The target is a flavin reductase family protein.

Target sequence: MTQTPLAREEFTAVFRQHPAGVAVVTLLDGDRPVGFTATSVISVSAEPPIFAFSINNTSSSWPALERAERVTANLLADDQRAVSTTFATSGIDRFAEAEWEQLPSGDAVLTGVAGRISGRVLQRVPAGSSHLVLVEADAAEVGGREPLVYRNRVYHQLLEYEI

Starting minibinder: SEYAPILEEYRAGRLTPVELIQNFLMSVGQEIDNFMRPEEVEEVKRMQKIAREMLAEGGKNIDDLINFLQ

Folding the sequences together gives this model.
């Protein structure tokens, strides 16, 4: 039995409506900081600690990530829409006005985030027009701030249900 | 249009002009590398550059962006 391939528009319509936490993935390429906005960061395993994200093969960040030994996922706070936009915009110096630092571990990280997790790249798995990147985590911080959410081309804050 | 949700939020008063620009830049940034056909990319890149300039000027004159989003 043969299925008709799903149309691009049908695929994107489903995921456009699915809410996602907003992250910025950061790394160093030599001494140069590199980063891009991702809505695909997921927890994969707690033991060993593994997280993952996807990156398009044509992303300006892919060449650096293809070489990278270490990356950080910076989970953005709900007041960091400008950060999200900056790291999603091509053709600018994304780090020119960013609030970032290099940790003693060597990792480039953003400040003011809801949380962050860093580690070693384990695998870069080809997946269509993208790669799925698996990372074994060895450092993390929870910032205690509310997360930034993105759905249907609009940013959102979380609201708790009332009891 | 594909951008109707952003424009609806703006027209409802839930987005400032700066926030409209930010939402546009986020949306195209997530899609330009993977989900756009080549013929779409050049026009979107042109508007992206204009939108960056609008943002740098504090969102004071966004009429061209509003027209593009319609």
């Amino acid at each position: 039995m043969t299925q008709t391939p799903l149309a691009r528009e049908e695929f994107t319509a489903v995921f456009r409506q699915h809410p996602a936490g907003v992250a910025v993935v950061t790394l160093l390429d030599g001494d140069r900081p590199v980063g891009f906005t991702a809505t695909s960061v997921i927890s994969v395993s707690a033991e060993p600690p593994i997280f993952a994200f996807s990156i398009n093969n044509t992303s300006s960040s892919w060449p650096a990530l293809e070489r990278a030994e270490r990356v950080t996922a910076n989970l953005l706070a709900d007041d960091q829409r400008a950060v999200s936009t900056t790291f999603a915009t091509s053709g600018i110096d994304r780090f020119a006005e960013a609030e970032w630092e290099q940790l003693p571990s060597g990792d480039a990280v953003l400040t003011g985030v809801a949380g962050r997790i860093s580690g070693r790249v384990l695998q870069r798995v080809p997946a269509g027009s993208s790669h799925l990147v698996l990372v074994e985590a060895d450092a993390a911080e929870v910032g205690g701030r509310e997360p930034l959410v993105y759905r249907n081309r609009v940013y959102h804050q979380l609201l708790e249900y009332e009891i | 249009s594909e951008y109707a949700p952003i424009l609806e939020e703006y027209r409802a008063g839930r987005l400032t002009p700066v926030e409209l620009i930010q939402n546009f830049l986020m949306s195209v940034g997530q899609e330009i590398d993977n989900f756009m056909r080549p013929e779409e990319v050049e026009e979107v890149k042109r508007m992206q550059k204009i939108a960056r300039e609008m943002l740098a000027e504090g969102g004071k004159n966004i009429d061209d962006l509003i027209n593009f989003l319609q």

Every structure and every effect on binding described here is computed, not measured.

## Mutant 1

The binder's E9 rests on target V154, M26 on target T37, Y150 and Y155, and E31 pairs with target R16 and R153. What does E9Q/M26W/E31D do?

Prediction: It is expected to hurt badly, so the starting design remains the baseline. No reliable pose emerges. Tryptophan may be too bulky for the methionine's site, though any of the edits could be responsible.

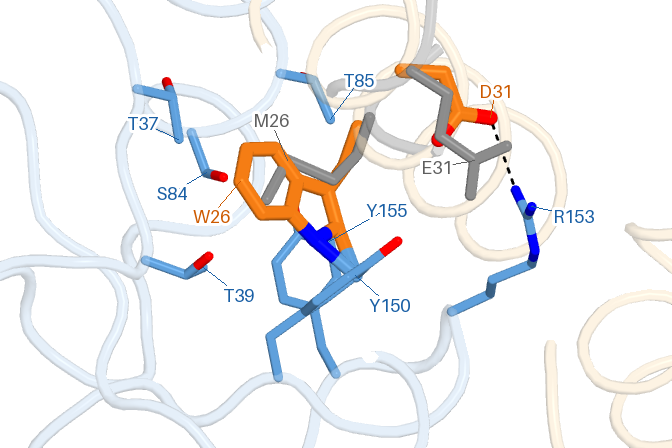
M26W/E31D near target T37, Y150, R153 and Y155, with old side chains gray, new ones orange and target residues blue. In every panel, a dashed line is a polar contact in that particular model; the text goes by what most predictions agree on, which may be fewer bonds.

## Mutant 2

Binder E2 and I6 both engage target R153, while binder Q30 grazes target T37, T39 and A88. How do the aromatics of E2Y/I6W/Q30Y fare?

Prediction: They are predicted to destabilize the complex greatly. The binder cannot be placed with confidence; losing E2's salt bridge is one possible cause.

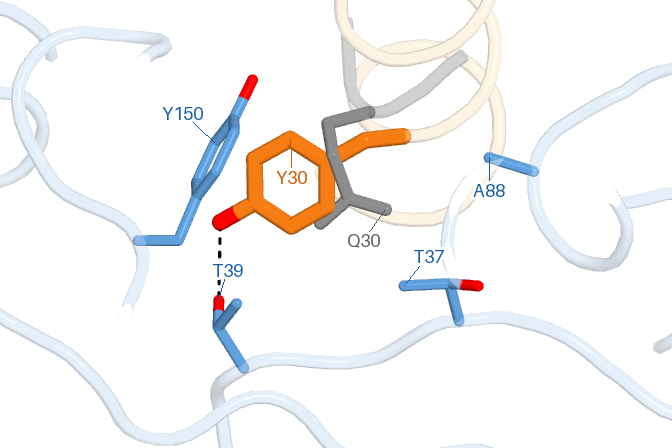
Q30Y beside target T37, T39, A88 and Y150.

## Mutant 3

E2L/M26R replaces the glutamate paired with target R153 and the methionine against target Y150 and Y155. What follows?

Prediction: A large loss of stability is expected, and the pose is uncertain. Leucine cannot form a salt bridge, and arginine's charge may suit the methionine's site poorly.

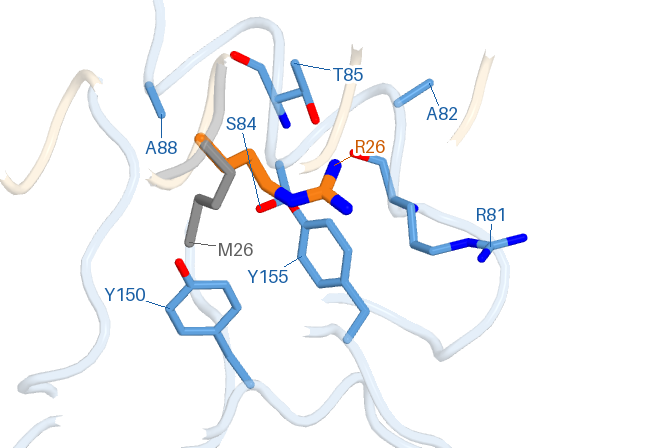
M26R laid onto the earlier pose, near target R81, T85, Y150 and Y155.

## Mutant 4

In the binder's loop, N34 hydrogen-bonds to target N56 and S129, and F35 contacts target R8 and T12. What comes of N34D/F35G?

Prediction: Stability is predicted to change little, and the baseline stays. Both new residues only brush target R8 and N56, which suggests the old contacts are dispensable or their loss is offset.

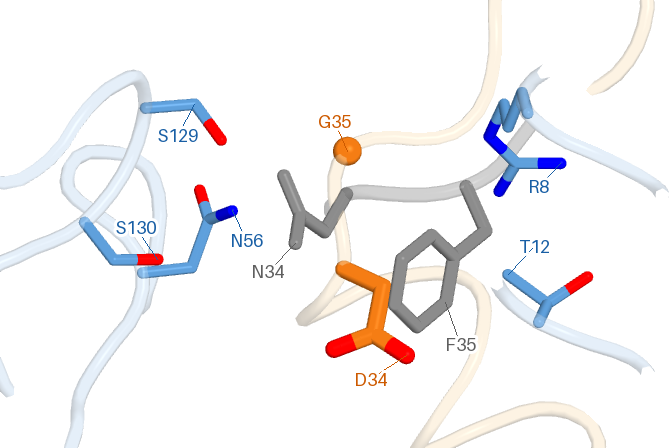
N34D/F35G with target R8, T12, N56 and S129.

## Mutant 5

Binder L25 leans on target T85, and binder D33 on target N56 and T58. Does L25F/D33N help or hurt?

Prediction: The pair is expected to hurt severely. A ring is added and a charge removed, but without a dependable pose, contacts cannot explain the result.

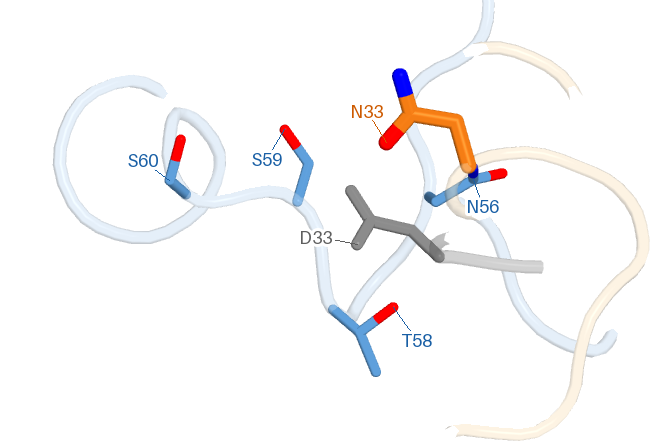
D33N laid onto the earlier pose, beside target N56, T58, S59 and S60.

## Mutant 6

Q30E/N34D turns two loop amides into acids, one skimming target T37, T39 and A88, the other bonded to target N56 and S129. How does the complex respond?

Prediction: The edits are predicted to stabilize it, and this becomes the baseline. Binder E30 hydrogen-bonds to target N56 and S60 and forms a salt bridge with target R94, while D34 makes a backbone hydrogen bond with target R8. Binder E31 leaves target R16 and gains target F36 and S59. The serines and arginine probably make a good home for a carboxylate, although neither edit is tested alone.

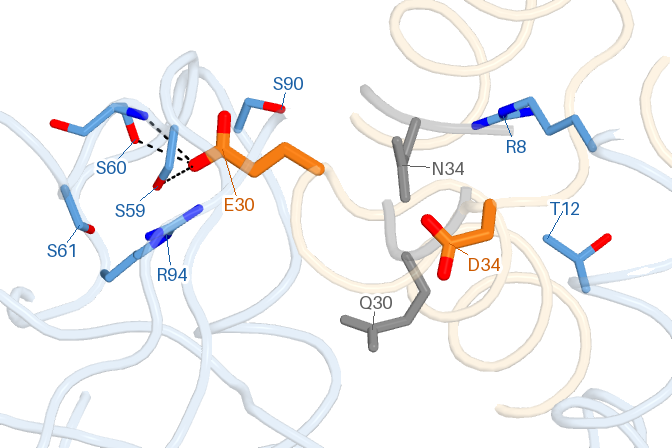
Q30E/N34D near target R8, S59, S60 and R94, with the old binder laid onto the new pose.

## Mutant 7

Binder E2 still pairs with target R153, and M26 still lies against target T37, Y150 and Y155. What about E2N/M26V?

Prediction: Strong destabilization is expected. N2 keeps the backbone hydrogen bond but loses the salt bridge, and V26 meets target T85, A88 and Y150. The lost charge, valine's shorter reach, or both may be to blame.

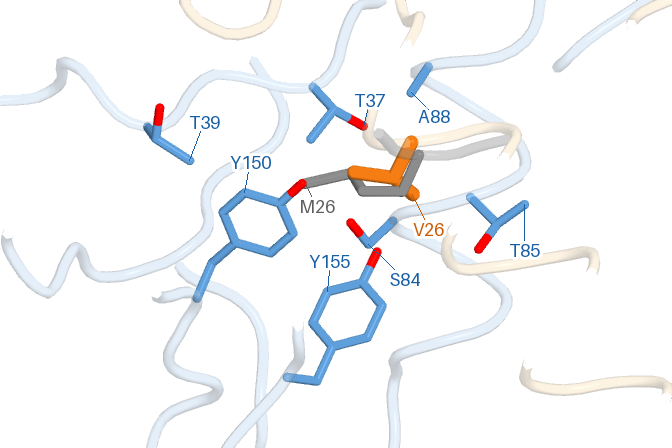
M26V among target T37, T85, A88, Y150 and Y155.

## Mutant 8

Binder Q22 sits on target A82 and T85, binder R37 has no steady partner, and binder R52 contacts target T89 and S90. Where does Q22E/R37K/R52Y lead?

Prediction: It is expected to help, and all three edits join the baseline. E22 adds a salt bridge to target R81, Y52 lies against target T89 and I92, and K37 remains unengaged. Charge pairing and the ring's nonpolar contact may both contribute.

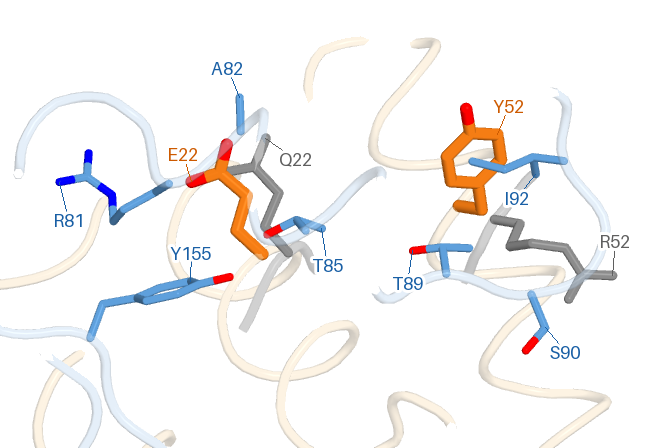
Q22E/R52Y with target R81, T85, T89 and I92.

## Mutant 9

Binder P5 touches target N152, E30 holds target S60 and R94, and D34 now contacts target T12 and R16. What happens with P5N/E30I/D34N?

Prediction: The complex is predicted to be far less stable. The pose shifts, and I30 only grazes target T37 and T39. New hydrogen bonds, from N5 to target N152 and from N34 to target N56, apparently cannot replace the lost polar contacts.

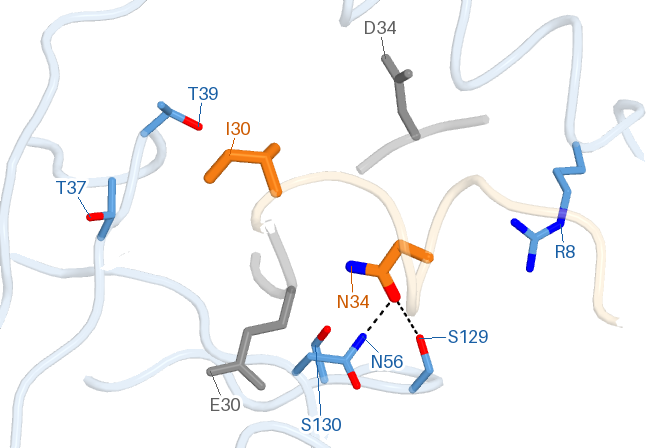
E30I/D34N near target T37, T39 and N56, with the old binder laid onto the new pose.

## Mutant 10

Binder E2 and F35 both contact target R153, and binder E22 engages target R81 and T85. What is the effect of E2P/E22A/F35Y?

Prediction: This is expected to hurt a great deal. P2 retains the backbone bond and Y35 rests on target T12, but A22 keeps only its packing against target T85. Losing the salt bridge to target R81 is a plausible part of the cost.

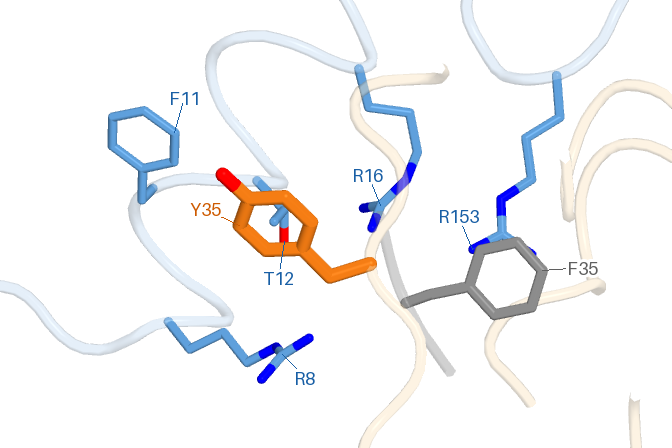
F35Y near target R8, T12, R16 and R153.

## Mutant 11

Binder N23 bonds to the backbone of target Y155, while E30 sits by target S59, S60 and R94. How does N23Q/E30I compare?

Prediction: Modelled stability is about level, and the baseline is kept. Q23 has no steady contact, but in a shifted pose I30 nestles against target T37, T39, Y150 and Y155. This packing, missing in mutant 9, may compensate for the glutamate.

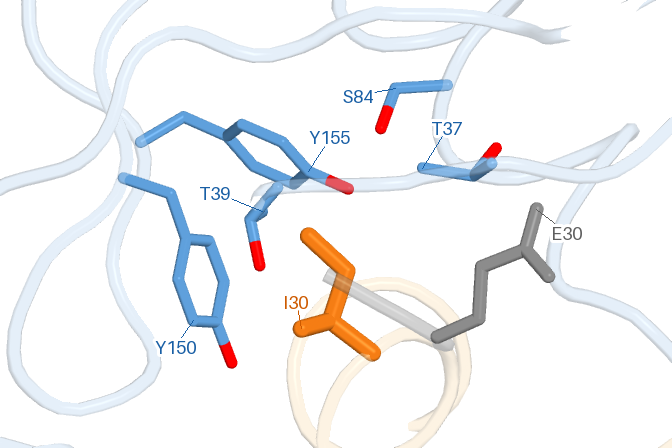
E30I among target T37, T39, Y150 and Y155, with the old binder laid onto the new pose.

## Mutant 12

Binder E22, E30 and Y52 reach target R81, R94 and I92, respectively. What if E22Q/E30Q/Y52R restores the starting residues?

Prediction: The reversal is predicted to destabilize the complex sharply. Both salt bridges vanish, and R52 trades target I92 for target S90. Binder D34 and K37 remain, so they seem unable to sustain the earlier gains by themselves.

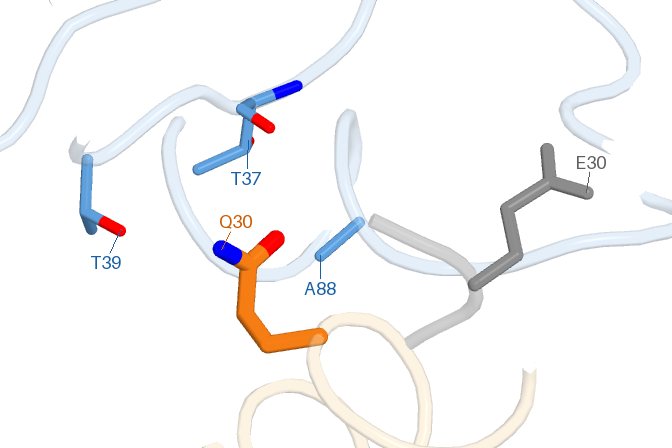
E30Q near target T37, T39 and A88, with the old binder laid onto the new pose.

## Mutant 13

Binder D34 touches target T12 and pairs with target R16, while binder M36 hardly reaches target R8. What does D34P/M36R bring?

Prediction: It is expected to help and becomes the baseline. P34 rests on target N56, and binder S27 and F35 gain backbone hydrogen bonds with target R153 and R8, respectively. Proline may steady the loop. R36 lies near the like charge of target R153, which does not explain a gain.

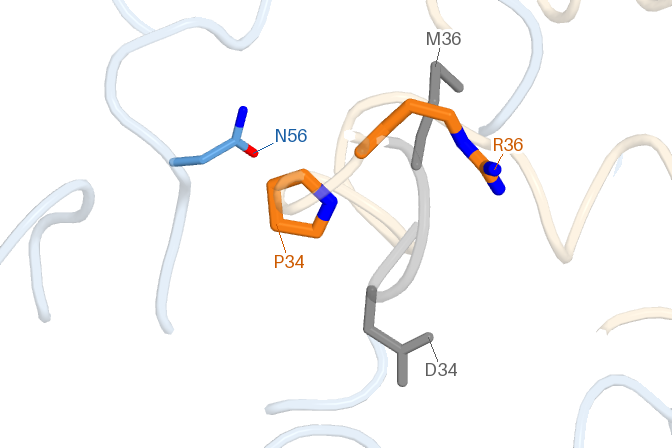
D34P/M36R with target N56, the old binder laid onto the new pose.

## Mutant 14

Binder N23 contacts target V154 and Y155, and E30 bonds to target S60 and R94. Does shortening both, with N23S/E30D, matter?

Prediction: Yes, it is predicted to destabilize the complex greatly. Both new residues make only glancing contacts. Aspartate keeps the charge but probably lacks the reach for glutamate's bonds.

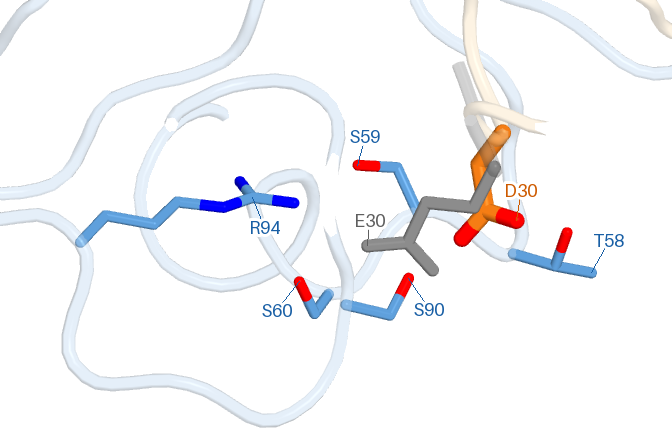
E30D near target S59, S60, S90 and R94.

## Mutant 15

Binder L25 lies on target T85, G29 skims target A88, and E30 pairs with target R94. How does L25K/G29F/E30L turn out?

Prediction: The combination is expected to hurt heavily. In a shifted pose, K25 bonds to target T89, F29 meets target T37 and A88, and L30 meets target T39 and Y150. These contacts seem not to repay the salt bridges lost at binder positions 22 and 30.

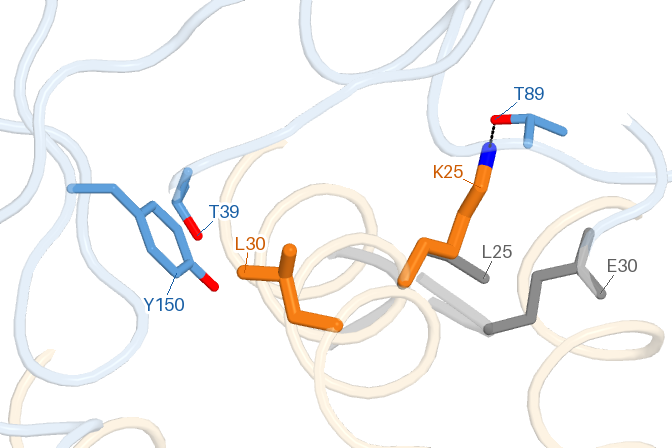
L25K/E30L near target T39, T89 and Y150, with the old binder laid onto the new pose.

## Mutant 16

Binder E2 grips target R153, and L25 rests on target T85. What results from E2S/L25F?

Prediction: Severe destabilization is expected, with no trustworthy pose. The lost charge or crowding by phenylalanine could be responsible, as both recur from earlier unfavorable mutants.

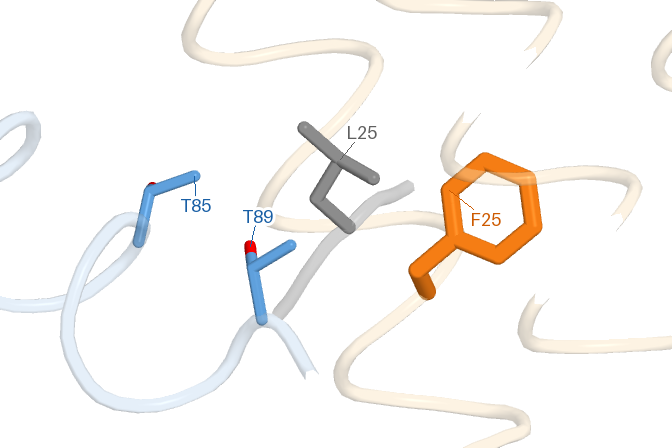
L25F laid onto the earlier pose, beside target T85 and T89.

## What the target wants

The best design is mutant 13, which carries Q22E/Q30E/N34P/M36R/R37K/R52Y. It is predicted to form a far more stable complex than the starting design, with a confidently modelled interface.

Final sequence: SEYAPILEEYRAGRLTPVELIENFLMSVGEEIDPFRKPEEVEEVKRMQKIAYEMLAEGGKNIDDLINFLQ

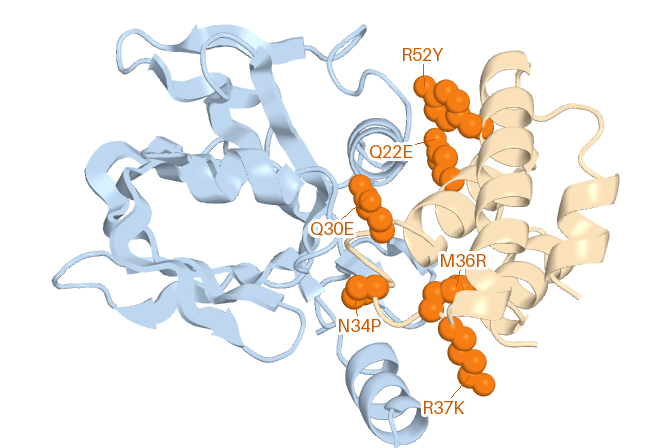
The final complex, with the target pale blue, the binder pale orange and side chains that differ from the start as orange spheres.

The predictions favor binder glutamates facing target arginines: E2 at R153, E19 and E22 at R81, and E30 and E31 at R94, with further hydrogen bonds to target S59 and S60. They also favor nonpolar contact from binder L25 on target T85, a flexible M26 against target Y150 and Y155, and an aromatic Y52 on target T89 and I92. Binder N23 supplies a hydrogen bond to the backbone of target Y155, and the loop does well with P34 and R36 together.

The predictions argue against removing the charge at binder positions 2 or 22, replacing L25 or M26, or shortening E30. A nonpolar residue at position 30 breaks even only in the mutant where it packs against target T37, T39, Y150 and Y155 together. Because every mutant combines edits, each of these single-position preferences remains an inference.